# Reshaping a nanobody against a bacterial HNH nuclease domain

A tryptophan near the C terminus, flanked by arginines, was the landmark of this site on a bacterial HNH nuclease domain-containing protein. The binder was a 118-residue nanobody, numbered here sequentially along its chain. The structures were modeled, so every effect on binding is a prediction and not a measurement.

Target: MSASKRRRVLDIIATDNTFERTDFRGREVWLGKCLHCNAHLMVDLNGDPISRATIEHIIPRTHGGTDALENLGLACARCNQGKGSRHDPRYNKDARAQELVARLQARRRERWRIPEAPDSED

Starting binder: EVQLVESGGGLVQAGGSLRLSCAASGSTIKDSIMRWYRQAPGKQRELVASIGGEGFTAYVDSVKGRFTISRDNAENTLYLQMNSLKPEDTAVYYCWDGKYLYGGPHYWGQGTQVTVSS

This is the structural model for those sequences.
């Protein structure tokens, strides 16, 4: 994973209150929840996923979604495999698709947190 | 060149209100995370409030319910409405602009003084 993607993952974690530092098999990791299904996700302290987690745009870029952190979350591999249909232009008009976006937006808002301090880059 | 210019500071009595502004130039704040920090004499600079590019806000506990961070992307300006001011709110207030929390670039304003008298 590129350095910029790792930083983006860490920014998402910093603003998601389901992610906590915890010990897993002798190493400290970020343990939190998939935005879609609440399955546990593990990410190392450098921002590399230990479980197969990916960055999720709540509103896809192809439908006008931004790169703002409010529009981003982490998703597990299972939920990511359904992601392709979200880029279909007809998907945007489906009432079910609109309900999914609204639910993810509400969940991202509920999980939103202020980082305790700006992270040191030392 | 990106510049952040704070204004609206001053002297106010306890219980009073002030509205701080931070005018950005040289780049849009549209998708940036924007923050207000403050630094009292002899203390470390501390985060006060944060607002995301799409308007999600967060506050430190000491200002919740009293301070409101907001943004106007059309005016390229960040605001802090400060109500029910207390002497312990006395500080230099700084505007901060970041596209990301990690990595850069990050920009700081030069600060505006807020003084709350009892």
């Amino acid at each position: 994973m590129s350095a910029s993607k790792r930083r983006r993952v860490l920014d998402i974690i910093a603003t998601d209150n389901t992610f906590e530092r915890t010990d897993f098999r002798g190493r400290e990791v970020w343990l939190g929840k998939c935005l879609h299904c609440n399955a546990h996700l593990m990410v190392d302290l450098n921002g590399d996923p230990i479980s197969r987690a990916t960055i999720e745009h709540i509103i896809p870029r192809t439908h006008g979604g931004t790169d703002a952190l409010e529009n981003l979350g982490l998703a597990c591999a299972r939920c990511n495999q359904g992601k392709g249909s979200r880029h279909d232009p007809r998907y945007n008009k489906d009432a079910r698709a609109q309900e999914l976006v609204a639910r993810l937006q509400a969940r991202r808002r509920e999980r939103w947190r202020i980082p305790e301090a700006p992270d040191s880059e030392d | 060149e990106v510049q952040l210019v704070e204004s609206g500071g001053g002297l106010v009595q306890a219980g009073g209100s002030l509205r701080l502004s931070c005018a950005a130039s040289g780049s849009t704040i549209k998708d940036s995370i924007m923050r207000w920090y403050r630094q009292a004499p002899g203390k470390q600079r501390e985060l006060v409030a944060s607002i995301g590019g799409e308007g999600f806000t967060a506050y430190v506990d000491s200002v919740k319910g009293r301070f409101t961070i907001s943004r106007d992307n059309a005016e390229n300006t960040l605001y802090l409405q400060m109500n029910s001011l207390k002497p312990e709110d006395t500080a230099v207030y700084y505007c901060w602009d970041g596209k990301y929390l990690y990595g850069g670039p990050h920009y700081w304003g030069q600060g505006t003084q807020v003084t709350v008298s009892s």

At the outset, the binder's CDR2 lay against target loop residues T66, A68 and E70 and reached that tryptophan, W112. CDR3 met the target's N-terminal helix around D11, while framework residue L47 rested on the target's I114. A script applied each set of changes to the baseline, meaning the best design up to that point.

## 1. Y to I at position 100

The binder's Y100, in CDR3, hydrogen-bonded to the target's R8 and packed against it. With isoleucine there, predicted affinity worsened. No reliable pose emerged, but isoleucine has neither the hydroxyl nor the flat ring that suit an arginine neighbor, which may explain the loss.

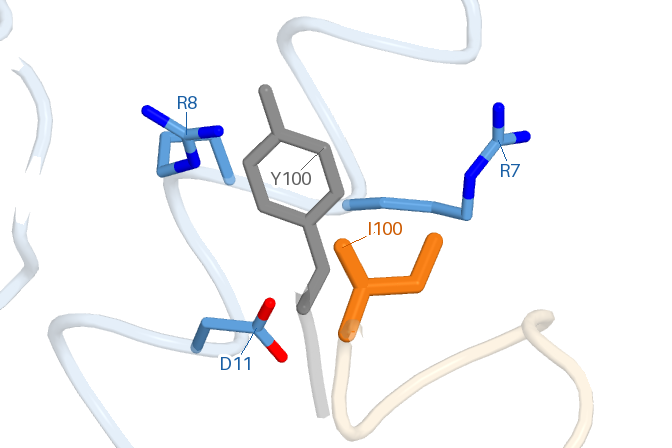
Y to I at position 100 near target R7, R8 and D11, with the old side chain gray, the new one orange and target residues blue. The close-ups each come from a single predicted structure, whose polar contacts are dashed; a bond that most other predictions lack is treated as absent in the text.

## 2. I to L at position 33

I33, in CDR1, rested on the target's L69. The binder carrying leucine outperformed the baseline in predicted binding and replaced it. L33 only grazed target W112 and P115. Binder R35 gained packing on P115, while binder L101 lost its contacts with target D11. Moving the side chain's branch point may have let the interface settle differently, though these contacts do not clearly explain the gain.

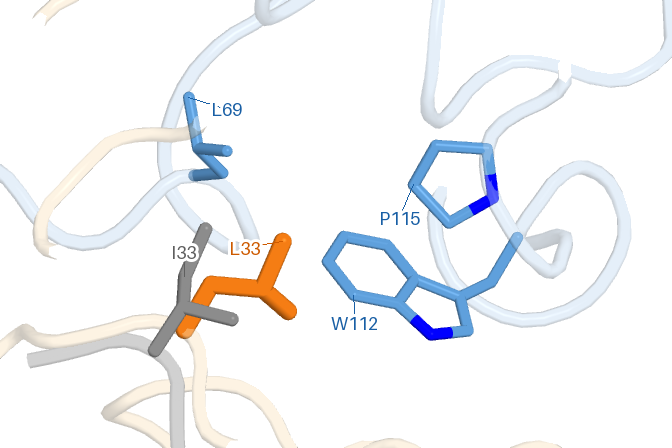
I to L at position 33, with target L69, W112 and P115.

## 3. G to F at position 53 and F to W at position 56

Both CDR2 residues made backbone hydrogen bonds to the target's E70, and F56 also packed against target E70, R108, R109 and W112. The pair of changes rendered the binder far less potent in the prediction, with no trustworthy pose. Two larger side chains probably crowded the loop around E70, but neither can be blamed individually.

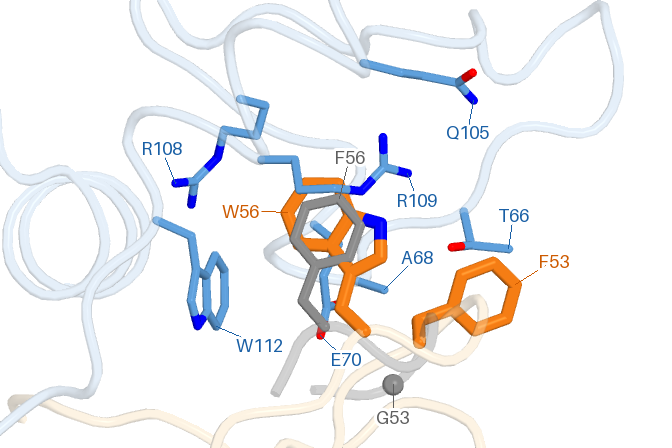
G to F at position 53 and F to W at position 56, with target E70, R108, R109 and W112.

## 4. L to Y at position 101

In the baseline, L101 of CDR3 packed on the target's P115. Tyrosine was predicted to destabilize the complex greatly, and the model could not place the binder with confidence. Aromatic rings often stack well on proline, but this one may have been too long and rigid for the space.

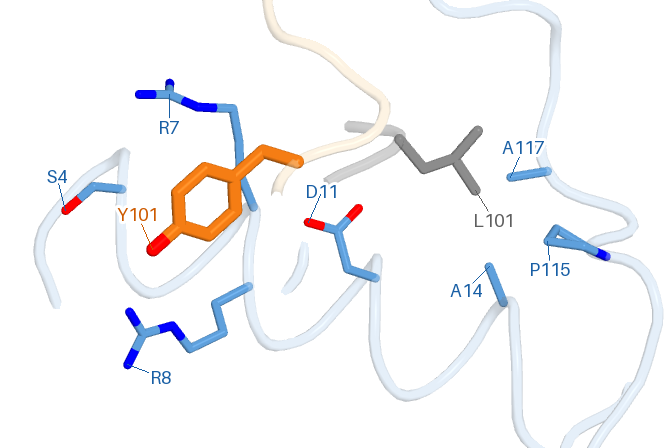
L to Y at position 101, overlaid on the earlier pose, with target D11, A14, P115 and A117.

## 5. L to M at position 101

Methionine was next substituted for the same leucine against target P115. It seemed strongly unfavorable to modeled binding and gave no dependable pose. Since methionine is also hydrophobic and similar in volume, the position probably cared about shape, preferring a compact, branched chain to a long, flexible one.

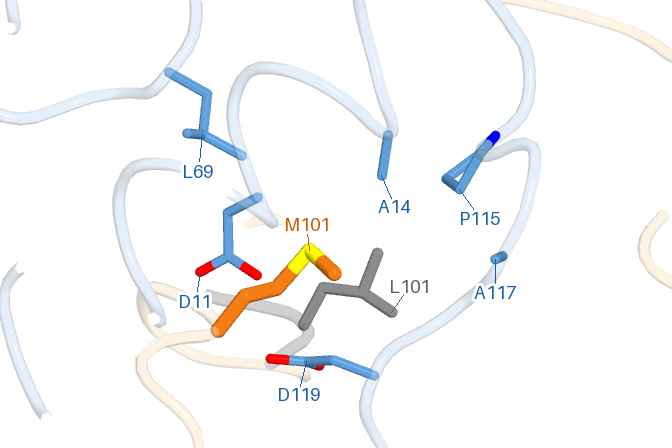
L to M at position 101, with target D11, A14, P115 and A117.

## 6. L to F at position 101

Phenylalanine then took the place of the leucine touching target P115. It would seem that this left predicted affinity much lower, again without a settled pose. Tyrosine's hydroxyl was therefore unlikely to have been its only problem, as the ring itself appeared to fit poorly.

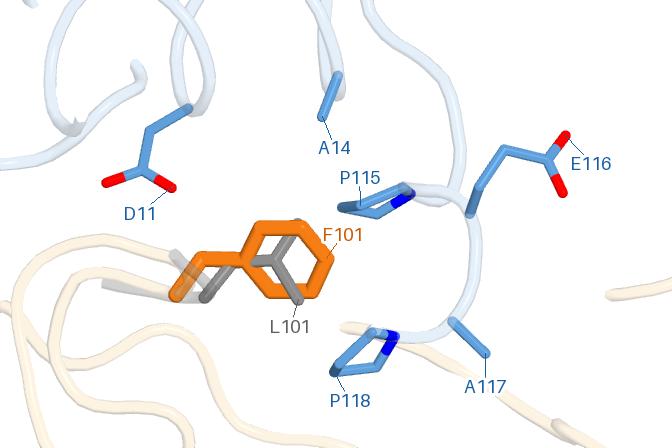
L to F at position 101, with target D11, A14, P115 and P118.

## 7. D to K at position 31 and G to K at position 55

D31, in CDR1, packed on the target's A68, and the backbone of G55, in CDR2, bonded to target E70. With both lysines, computed affinity worsened sharply and the pose was unresolved. Losing glycine may have strained the CDR2 turn, or the added positive charge may have been unwelcome on an arginine-rich target. The two changes were not tested separately.

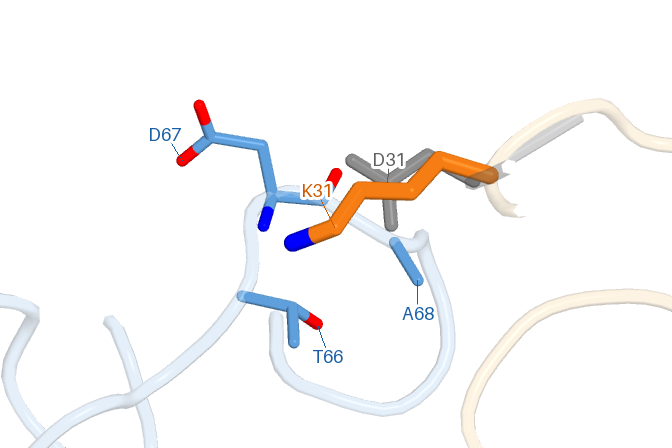
D to K at position 31, overlaid on the earlier pose, with target T66, D67 and A68.

## 8. L to H at position 33 and R to Y at position 35

The binder's L33 brushed target W112 and P115, and its R35 packed on P115. The version carrying histidine and tyrosine fell far short of the baseline in predicted binding. With no credible pose, I could only suspect that two rigid, polar rings sat badly against this nonpolar patch.

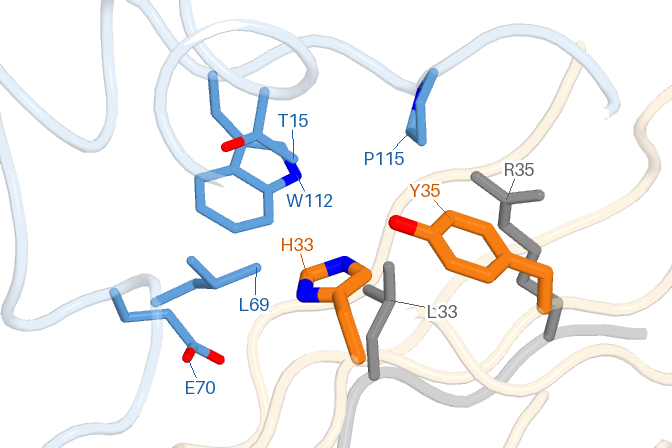
L to H at position 33 and R to Y at position 35, with target L69, W112 and P115.

## 9. S to V at position 50

S50, at the start of CDR2, had no consistent contact with the target. Valine rendered the binder more potent in the model, and this design became the baseline.

V50 packed on target I114 and P115. Binder L33 now pressed against target L69 and W112, and binder L47 reached P115. In exchange, binder D31, R35 and E54 gave up packing on target A68, P115 and T66, respectively. A small hydrophobic side chain had likely filled a gap that serine left beside two nonpolar residues.

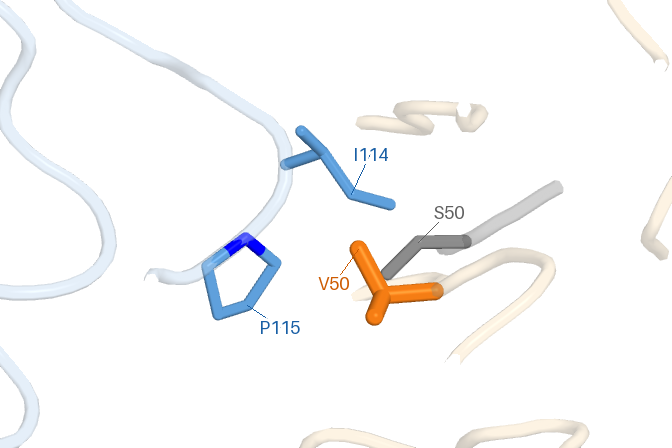
S to V at position 50, with target I114 and P115.

## 10. L to E at position 101

In this baseline, L101 packed on target D11 and P115 and made a backbone hydrogen bond to D11. Glutamate substantially destabilized the predicted complex, leaving no reliable pose. A carboxylate here would presumably repel D11 and offer little to the proline.

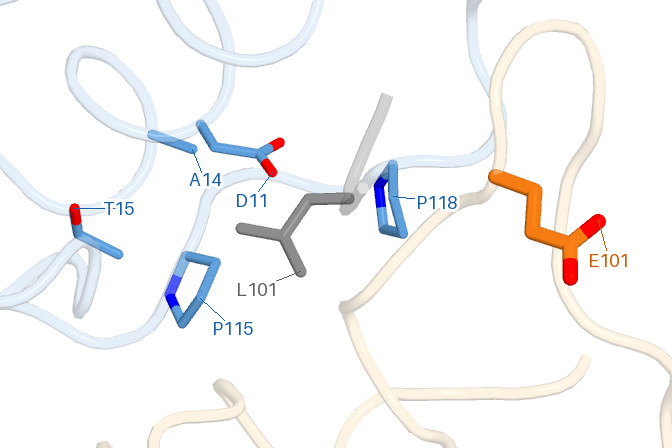
L to E at position 101, overlaid on the earlier pose, with target D11, A14, T15 and P115.

## 11. Y to I at position 100

This change was repeated now that the binder's Y100 lay across target S4, R7, R8 and D11. It appeared highly unfavorable to computed binding. I100 reached only R7, and binder L47 lost its packing on target P115. The broad tyrosine ring seemed to cover the helix in a way isoleucine could not, consistent with the first design.

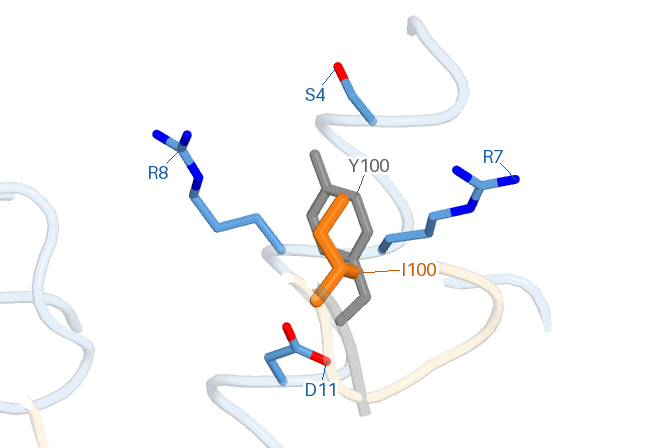
Y to I at position 100, with target S4, R7, R8 and D11.

## 12. F to P at position 56

The binder's F56 packed against target E70, R109 and W112, with its backbone bonded to E70. Proline left the expected affinity much lower and the binder's placement uncertain. It removes both the aromatic ring and the backbone NH that can donate to a carboxylate, and either loss could have mattered.

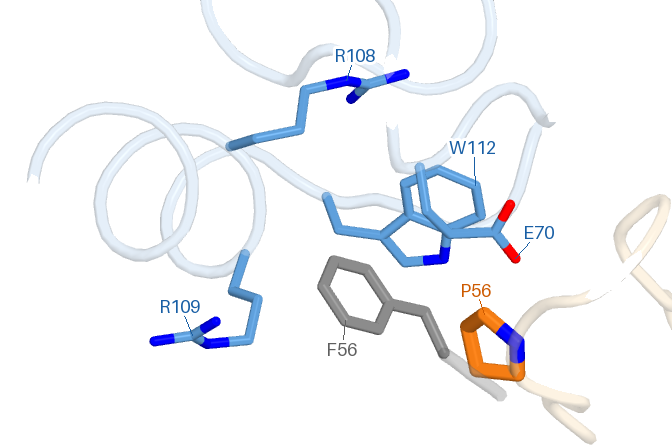
F to P at position 56, with target E70, R108, R109 and W112.

## 13. D to N at position 31 and F to Y at position 56

The binder's D31 just skimmed target T66 and A68, while F56 held its contacts with target E70, R109 and W112. After both changes, predicted affinity worsened. N31 made the same glancing contacts, and Y56 kept everything phenylalanine had while adding target R108. The contacts did not account for the decline, nor could it be assigned to one change.

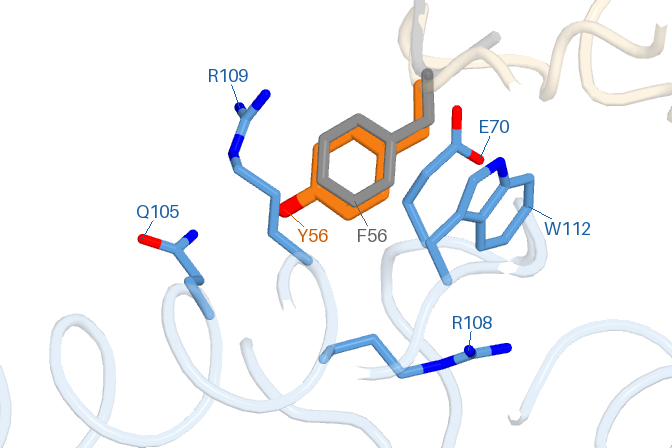
F to Y at position 56, with target E70, Q105, R108, R109 and W112.

## 14. E to K at position 54 and Y to R at position 59

In CDR2, E54 hydrogen-bonded to target T66, packed on A68 and E70, and bonded to E70 through its backbone. Y59 lay at the edge of target I114. The binder carrying both changes underperformed the baseline by a wide predicted margin and had no convincing pose. Lysine may have broken the T66 bond, and the pair again added positive charge, but their effects could not be separated.

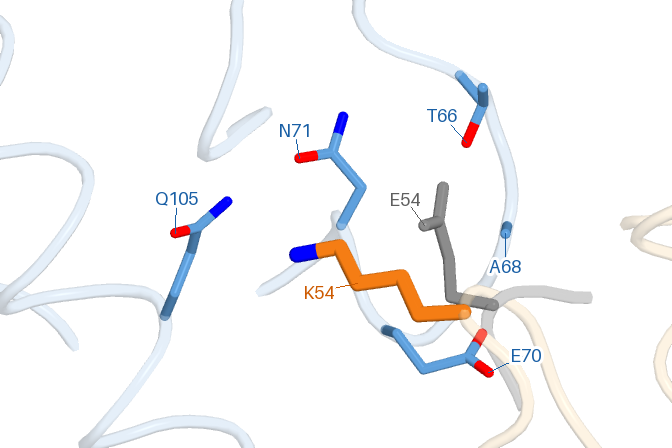
E to K at position 54, overlaid on the earlier pose, with target T66, A68 and E70.

## 15. L to R at position 101

Arginine replaced the leucine that bridged target D11 and P115. This made the binder much less potent in the calculation. R101 did form a salt bridge with D11, but the P115 packing and the backbone bond disappeared. Binder Y100 also lost target S4, and binder Y102 lost target A14. Complementary charge apparently could not make up for leucine's fit.

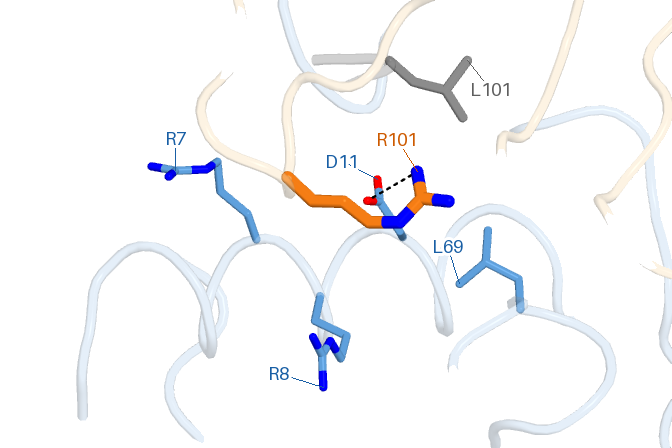
L to R at position 101, with the old binder overlaid on the new pose near target R7, R8, D11 and L69.

## 16. L to D at position 101

Aspartate was put in place of the same leucine between target D11 and P115. It was predicted to destabilize the complex severely. D101 sat close to the like charge of D11 and kept none of leucine's interactions. Binder Y100 lost target S4 and R7, and Y102 lost target A14, suggesting that repulsion and lost packing had loosened CDR3 from the helix.

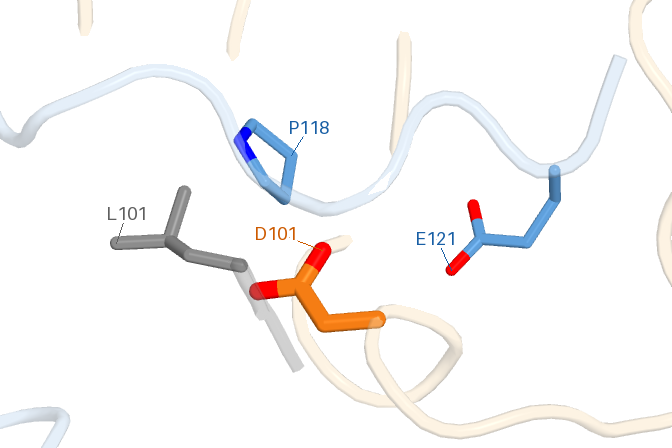
L to D at position 101, with the old binder overlaid on the new pose and target P118 and E121 drawn.

## 17. G to S at position 53 and L to I at position 101

The backbone of binder G53 bonded to target E70, and L101 still spanned target D11 and P115. Together, serine and isoleucine seemed favorable to predicted binding, and both were kept.

S53 preserved the E70 bond. I101 retained leucine's interactions and added packing on target A14. Binder Y102 traded target A14 for A117, while binder L33 and Y100 lost target L69 and S4, respectively. Isoleucine plausibly supplied the compact, branched shape that the other replacements lacked, although serine may have contributed some or all of the gain.

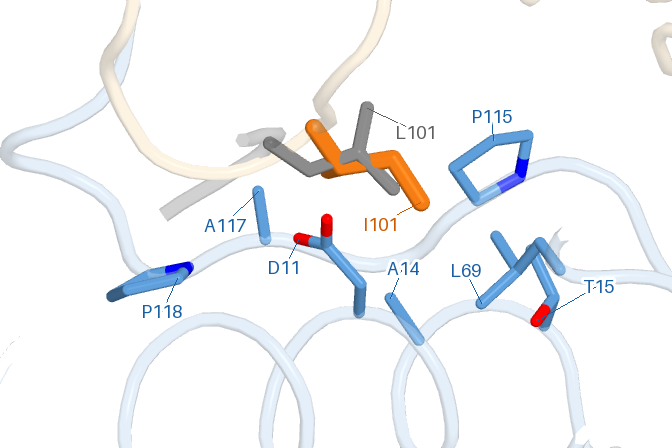
L to I at position 101, with target D11, A14, P115 and A117.

## What the target wants from a binder

Design 17 was the best overall, with a confidently modeled interface and predicted binding far better than at the start. It carried I to L at position 33, S to V at position 50, G to S at position 53 and L to I at position 101.

Final binder: EVQLVESGGGLVQAGGSLRLSCAASGSTIKDSLMRWYRQAPGKQRELVAVIGSEGFTAYVDSVKGRFTISRDNAENTLYLQMNSLKPEDTAVYYCWDGKYIYGGPHYWGQGTQVTVSS

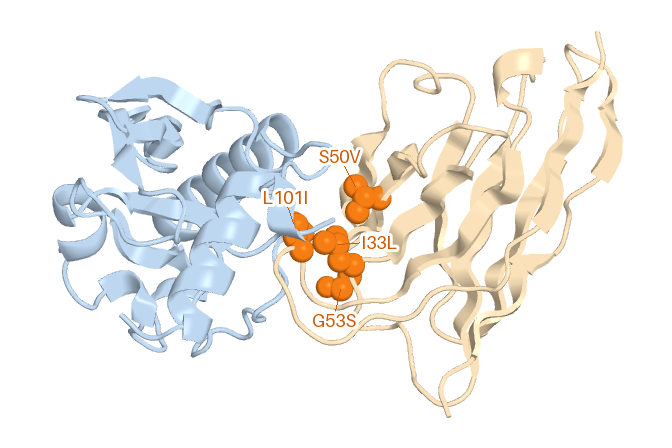
The final complex, with the target pale blue, the binder pale orange and the side chains that differ from the start as orange spheres.

The predictions favored modest hydrophobic side chains against the target's W112 to P115 stretch: binder L33 on W112, and L47 and V50 on I114 and P115, supported by A58 and V60 on I114. They also favored a CDR2 loop whose backbone, from positions 53 to 56, bonded to target E70. That loop worked with a small residue at 53, glutamate at 54 for target T66, glycine at 55, and phenylalanine at 56 against target R108, R109 and W112.

In CDR3, the models preferred tyrosine over isoleucine at 100, beside target R7, and a branched aliphatic residue at 101, between target D11 and P115. Y102, never varied, packed on the helix and shared with I101 the backbone bonding to D11.

The predictions argued against aromatic residues, methionine or either charge at 101, and against proline at 56. They also disfavored paired changes that added bulky rings or positive charge to CDR1 and CDR2, though the individual culprits remained unknown.